Tuning a minibinder against thioredoxin

The target is thioredoxin from Mollicutes: MAEMIKVSTKAEFDKLISEGKTFVDFNATWCGPCKMQMPLVHMLSQKTEGVKFIDLDVDLVPEVAQQYQIMSIPTLMLFEEGKELKKNVGFMDPTKLDNFIK

The starting minibinder is: GEEEEEVDIEIEPEIEEEEGKLKLKVKLKITKIRGGKRIRKTEEFDIKDKDKIYQWVFELVEEENPEIAAEVLIEVAEKLREAIEKAEEILAQ

Structure prediction before any mutation:
Amino acid sequence: MAEMIKVSTKAEFDKLISEGKTFVDFNATWCGPCKMQMPLVHMLSQKTEGVKFIDLDVDLVPEVAQQYQIMSIPTLMLFEEGKELKKNVGFMDPTKLDNFIK
Amino acid sequence: GEEEEEVDIEIEPEIEEEEGKLKLKVKLKITKIRGGKRIRKTEEFDIKDKDKIYQWVFELVEEENPEIAAEVLIEVAEKLREAIEKAEEILAQ
């Protein structure tokens, strides 16, 4: 069972992405498309094993958003062993989202 | 019972002529039943505007359980794919 991990510091974020595979949803509470993306990501987290799922609020942890040059939200990223594997800017529909996590 | 919520989605392909070009559109019908009340909404979209389709659907179901909203969006994705395939078969005739 996977729950979305909500980080509050850059140190927490860096530690989480350093090992294994990690999916990151860069979002904000004021973002309409992010609200649409979140239930899909949440459902994906429940059916995907071996991947940590991070809820990254760009207002709460702006240092991370700046580090990865997040210019538009939602932005979804996949990391493995601390390295970026994939990045998508904008809403990902369910089909694209399923392909993205593979 | 406790689950008196039901969302039904119908997506039909449509082919329209616009400015001398054939355009593929979809007509979506959402029927939502909650507490015995039936709400039905119908809208047409160009298939190029998939983000608008998902947004329109989400606005109609976002007050539901988050899992229901996700399931509805997933069903829309599946039915859109089927509708587009059907329309492409019609055009190939």

The target site comprises Lys35, Met36, Met38, Pro39, Leu40, His42, Met43, Pro94 and Thr95 in helices, plus Phe91 and Asp93 in loops. All structures and binding effects here are computed, not measured. Every mutation is in the binder, and each mutant is compared with the template, the best design so far.

1. Problem: On helix 1, Gln55 packs against target Met36; on helix 2, Leu73 meets target Leu40. Lys37, on a strand, makes no steady contact. Does K37R/Q55R/L73F improve recognition? Solution: No, predicted recognition worsens. Arg55 keeps Met36, and Phe73 adds target Met36 and Phe91, so the contacts do not explain the loss.

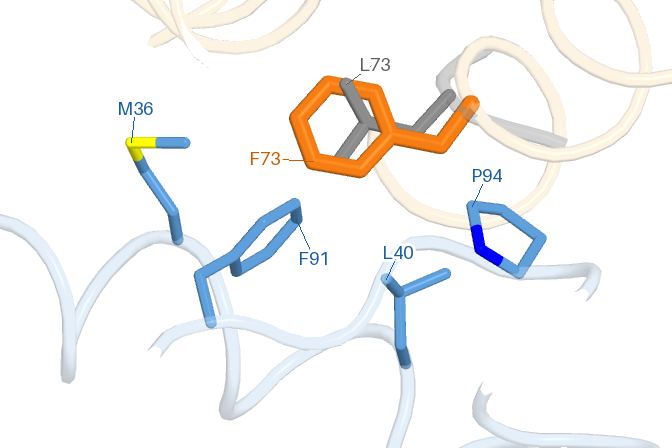
L73F beside target Met36, Leu40, Phe91 and Pro94, with the old side chain gray, the new orange and the target blue. Only one of the repeated predictions is pictured each time, with dashes for its possible hydrogen bonds; only those that persist from model to model count as bonds in the text.

2. Problem: Tyr54, on helix 1, touches target Met36, Phe91, Asp93 and Pro94. On helix 2, Pro66 grazes Pro39, Ala70 meets Pro39, Leu40 and Met43, and Ala77 meets Pro94. What does Y54I/P66W/A70Y/A77L do to the interaction? Solution: It is predicted to loosen greatly, leaving no reliable pose. Bulk replacing the alanines may hold the helix off the target.

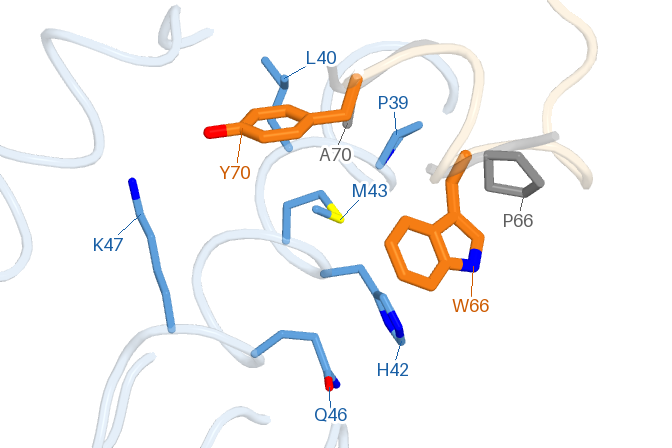
A70Y and P66W near target Pro39, Leu40, His42 and Met43.

3. Problem: Gln55, Pro66 and Leu73 touch target Met36, Pro39 and Leu40, respectively. Does Q55H/P66R/L73F leave binding intact? Solution: No, modelled binding is impaired. His55 keeps Met36, Arg66 packs on Pro39, and Phe73 adds Met36 and Phe91. Nothing in these contacts accounts for the decline.

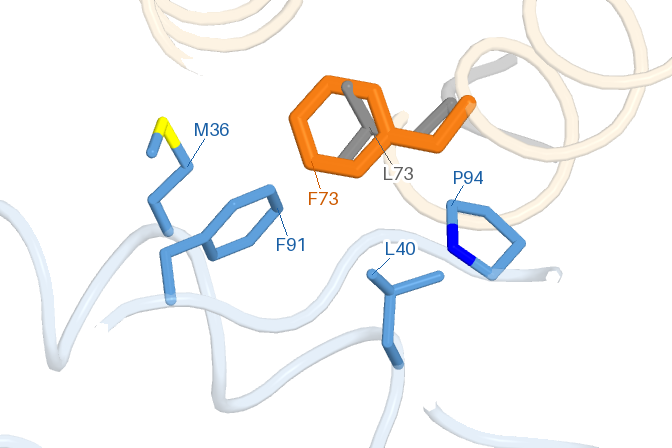
L73F with target Met36, Leu40, Phe91 and Pro94.

4. Problem: Phe58, on helix 1, rests on target Lys35 and Met36, while Tyr54, Ala70 and Leu73 cover the neighboring hydrophobic surface. What happens to affinity with Y54V/F58I/A70W/L73V? Solution: Predicted affinity falls sharply, and placement becomes uncertain. Smaller side chains may leave gaps while tryptophan crowds position 70.

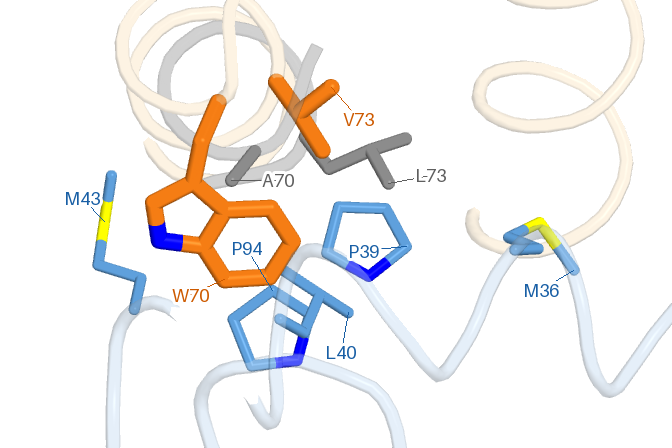
A70W and L73V laid onto the template's pose, near target Pro39, Leu40 and Met43.

5. Problem: Gln55 and Phe58 share target Met36, and Pro66 brushes Pro39. Does Q55M/F58V/P66I improve recognition? Solution: No, computed recognition is far worse, with no dependable pose. Valine probably cannot cover target Lys35 and Met36 as the ring does, though its effect is not isolated.

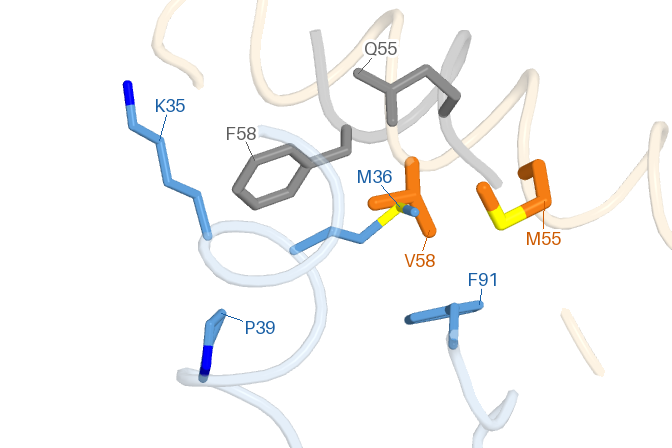
F58V and Q55M on the template's pose, beside target Lys35 and Met36.

6. Problem: Asp51, on helix 1, skims target Phe91; Gln55 and Phe58 meet Met36, and Ala77 meets Pro94. What does D51S/Q55S/F58I/A77G do to the interaction? Solution: The modelled interaction loosens severely, with no settled arrangement. Every side chain shrinks, likely sacrificing packing, and glycine may destabilize helix 2.

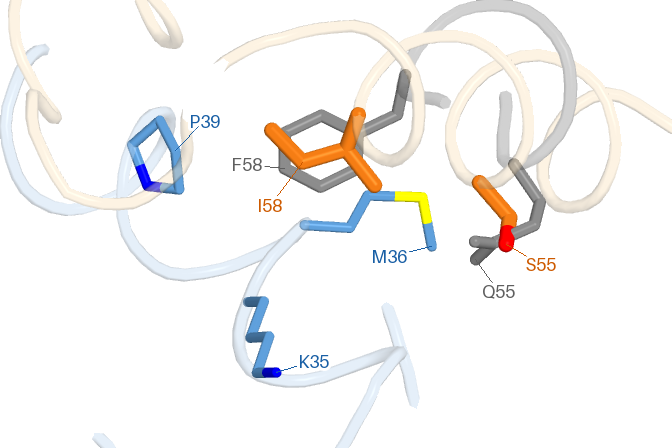
F58I and Q55S with target Lys35, Met36 and Pro39.

7. Problem: On helix 2, Glu67 and Glu71 graze target Met43, with Glu67 also brushing Gln46. Ala70 and Ala77 sit against target Pro39 and Pro94, respectively. Does E67Y/A70L/E71F/A77L leave binding intact? Solution: No, predicted binding suffers badly, and the pose is unresolved. Extra hydrophobic surface probably cannot help where there is little room.

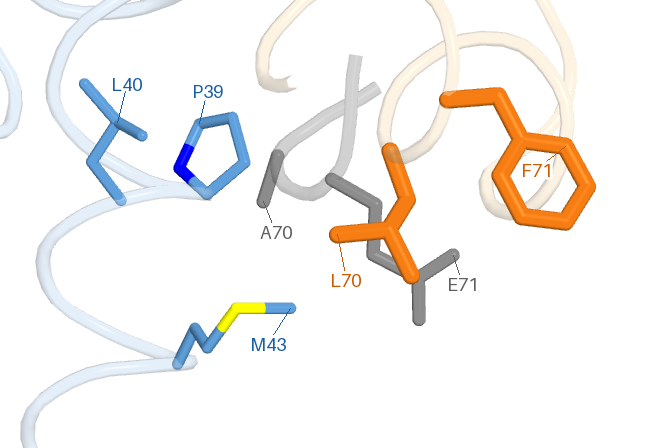
A70L and E71F on the template's pose, near target Pro39, Leu40 and Met43.

8. Problem: Tyr54 and Phe58 flank target Met36, while Asp51 and Glu67 touch the target only lightly. What happens to affinity with D51E/Y54F/F58L/E67Q? Solution: Expected affinity drops steeply, and no convincing complex emerges. Even these conservative swaps remove Tyr54's hydroxyl and Phe58's ring, either of which may matter.

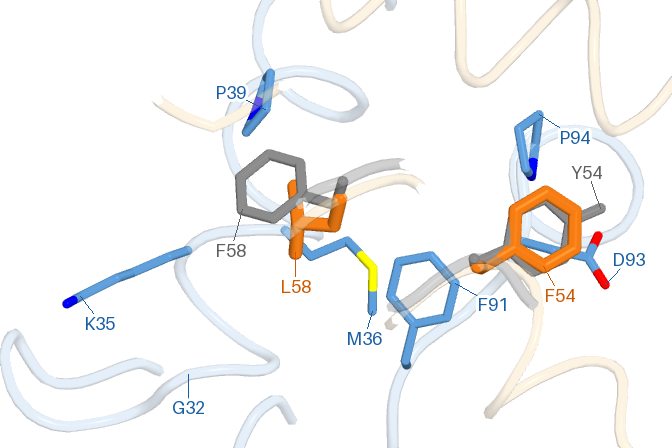
Y54F and F58L on the template's pose, near target Lys35, Met36, Phe91 and Asp93.

9. Problem: Glu67 skims target Met43 and Gln46, Leu73 meets Leu40, and Ala77 meets Pro94. Does E67G/L73M/A77F improve recognition? Solution: No, predicted recognition worsens greatly, and the binder sits differently. Gly67 loses contact, Met73 moves to target Pro39, and Phe77 lands on Met36, Pro39 and Leu40. Perhaps the ring cannot fit against Pro94.

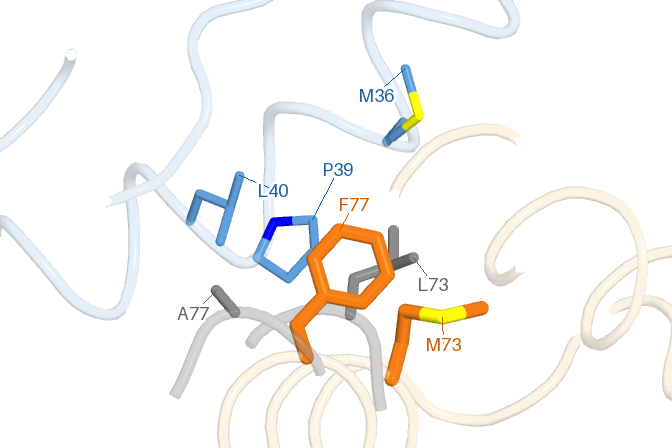
A77F and L73M near target Met36, Pro39 and Leu40, with the template laid onto the mutant's pose.

10. Problem: Gln55, Leu73 and Ala77 pack against target Met36, Leu40 and Pro94, respectively, while Glu71 brushes Met43. What does Q55L/E71V/L73N/A77R do to the interaction? Solution: It loosens drastically in the prediction, which finds no trustworthy pose. Polar asparagine and long, charged arginine likely suit this hydrophobic patch poorly.

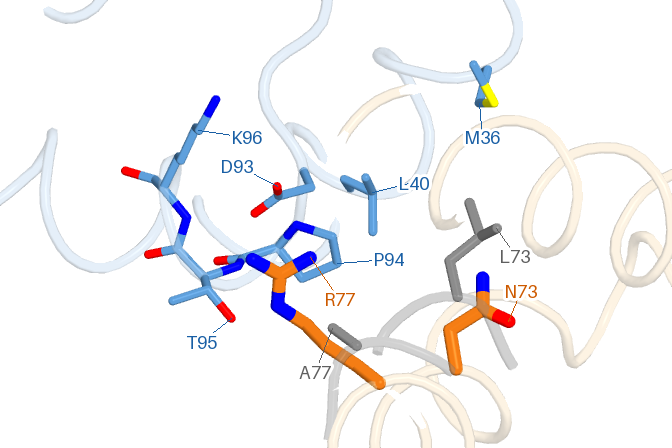
A77R and L73N on the template's pose, near target Leu40, Asp93 and Pro94.

11. Problem: Leu73 touches target Leu40; the binder's Arg38 and Leu91 make no steady contact. Does R38E/L73F/L91I leave binding intact? Solution: No, computed binding weakens. Phe73 reaches target Met36 and Leu40, and the other two stay off the interface, leaving the cause unclear.

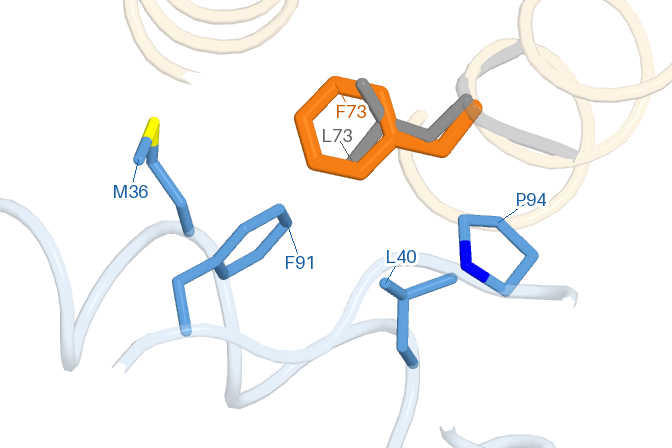
L73F among target Met36, Leu40, Phe91 and Pro94.

12. Problem: Gln55 meets target Met36 and Ile74 meets Pro94; farther along helix 2, Arg81 and Glu82 lack steady contacts. What happens to affinity with Q55E/I74E/R81E/E82A? Solution: Predicted affinity falls. Glu55 keeps Met36 and Glu81 grazes target Thr95. Glu74 keeps Pro94 and forms a salt bridge with target Lys47, but nearby target Asp98 may repel it.

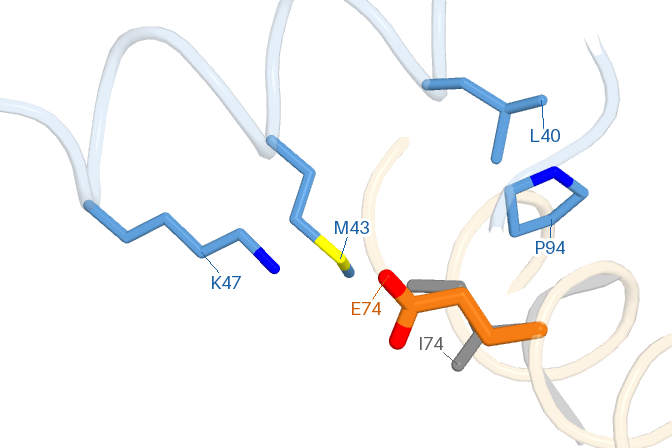
I74E with target Leu40, Met43, Lys47 and Pro94.

13. Problem: Glu4, in a loop, and Glu17, on a strand, lie off the interface, while Leu73 meets target Leu40. Does E4G/E17L/L73F improve recognition? Solution: No, modelled recognition is much worse. Phe73 adds target Met36, but the binder's Asp51 now approaches target Asp93. That repulsion may contribute.

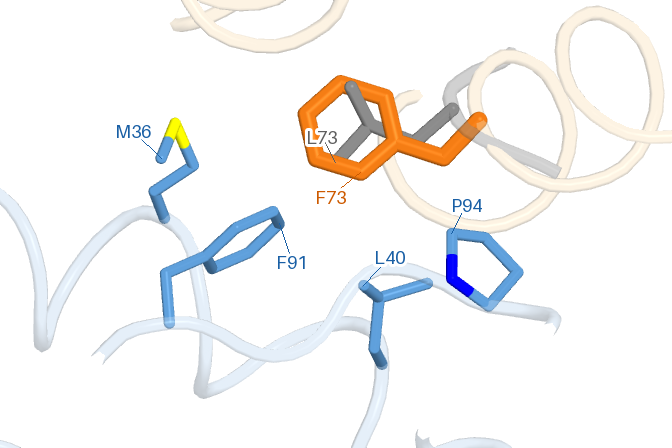
L73F next to target Met36, Leu40, Phe91 and Pro94.

14. Problem: Leu73 meets target Leu40 and Ile74 meets Pro94; loop residue Ile47 and Glu82 have no steady partners. What does I47A/L73F/I74L/E82A do to the interaction? Solution: It is predicted to loosen. Phe73 gains target Met36 and Leu74 gains Met43, while Ala70 loses Leu40. Reshaping both neighbors may disturb the fit.

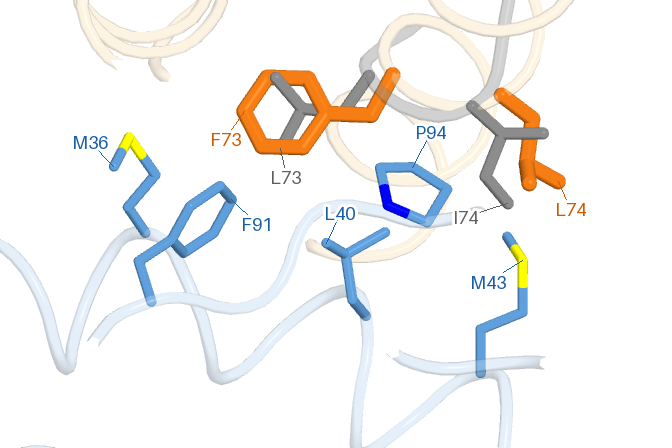
L73F and I74L with target Met36, Leu40, Met43 and Pro94.

15. Problem: Thr31, on a strand, and Ala69 and Glu82, on helix 2, make no steady target contact. Does T31R/A69I/E82A leave binding intact? Solution: Yes, and predicted binding improves, making this the new template. Only Ile69 gains a contact, with target Pro39. Its branched hydrophobic side chain plausibly suits the proline ring, though the other mutations may contribute.

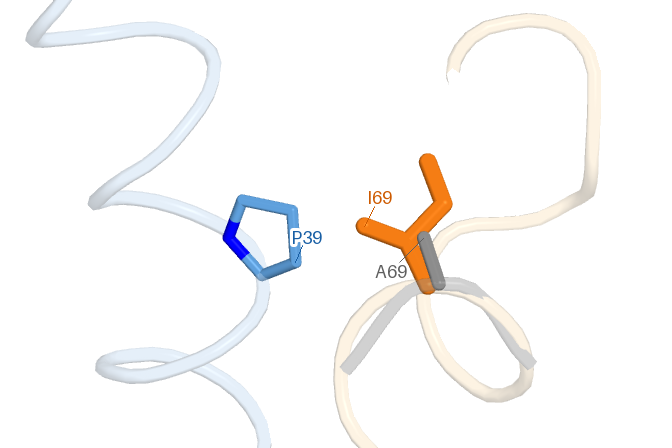
A69I beside target Pro39.

16. Problem: In this template, Gln55 and Pro66 only brush target Met36 and Pro39, respectively, Leu73 meets Leu40, and Ile47 has no steady partner. What happens to affinity with I47A/Q55R/P66E/L73F? Solution: Predicted affinity rises, and this becomes the template. Arg55 packs on Met36, and Phe73 spans target Met36, Leu40 and Phe91. Glu66 packs on Pro39 and hydrogen-bonds to target His42. The other three mutations each appeared in losing mutants, so Glu66 or the changed template may make the difference.

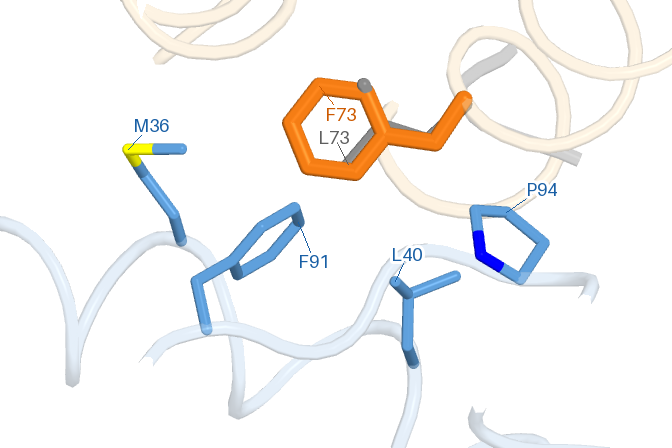
L73F against target Met36, Leu40, Phe91 and Pro94.

17. Problem: Tyr54, Ile74 and Ala77 surround target Pro94, with Tyr54 also on Phe91 and Asp93, and Ile74 on Met43. Ile69 covers target Pro39. Does Y54L/I69V/I74E/A77V improve recognition? Solution: No, predicted recognition worsens markedly, with no assured pose. Losing a ring, adding charge and enlarging the alanine probably spoil the fit around Pro94.

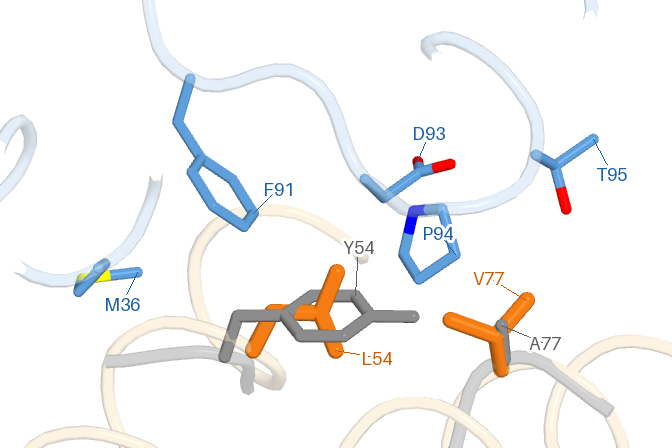
Y54L and A77V on the template's pose, near target Phe91, Asp93 and Pro94.

The best design is mutant 16, which carries T31R/I47A/Q55R/P66E/A69I/L73F/E82A and has a confidently modelled interface: GEEEEEVDIEIEPEIEEEEGKLKLKVKLKIRKIRGGKRIRKTEEFDAKDKDKIYRWVFELVEEENEEIIAEVFIEVAEKLRAAIEKAEEILAQ

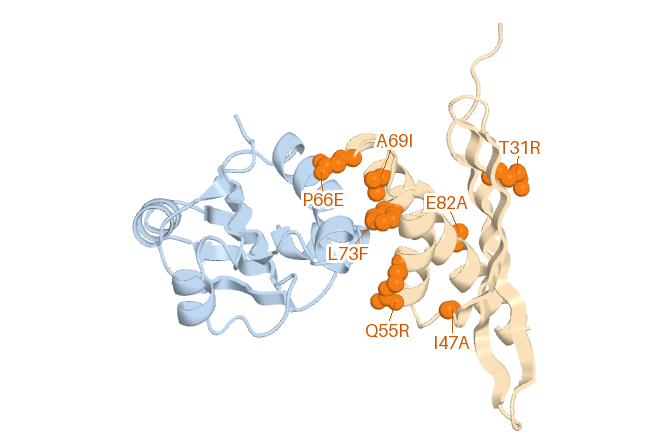
The final complex, with the target pale blue, the binder pale orange and side chains differing from the start as orange spheres.

The predictions favor two binder helices fitted closely to a mostly hydrophobic patch. Helix 1 supplies aromatic rings: Tyr54 against target Phe91, Asp93 and Pro94, and Phe58 against Lys35 and Met36. Helix 2 supplies small Ala70 against target Pro39 and Met43, small Ala77 against Pro94, and hydrophobic Ile69 and Ile74 against Pro39 and Met43/Pro94, respectively. At the edges, Glu66 and Arg81 hydrogen-bond to target His42 and Thr95. Arg55 and Phe73 add packing on target Met36, but come out ahead only in the final combination.

The predictions disfavor replacing Tyr54, Phe58 or Ala77, enlarging Ala70, and putting acidic side chains near target Asp93 or Asp98. Because mutations always came in groups, these preferences are inferences, and extra contacts alone do not ensure better predicted binding.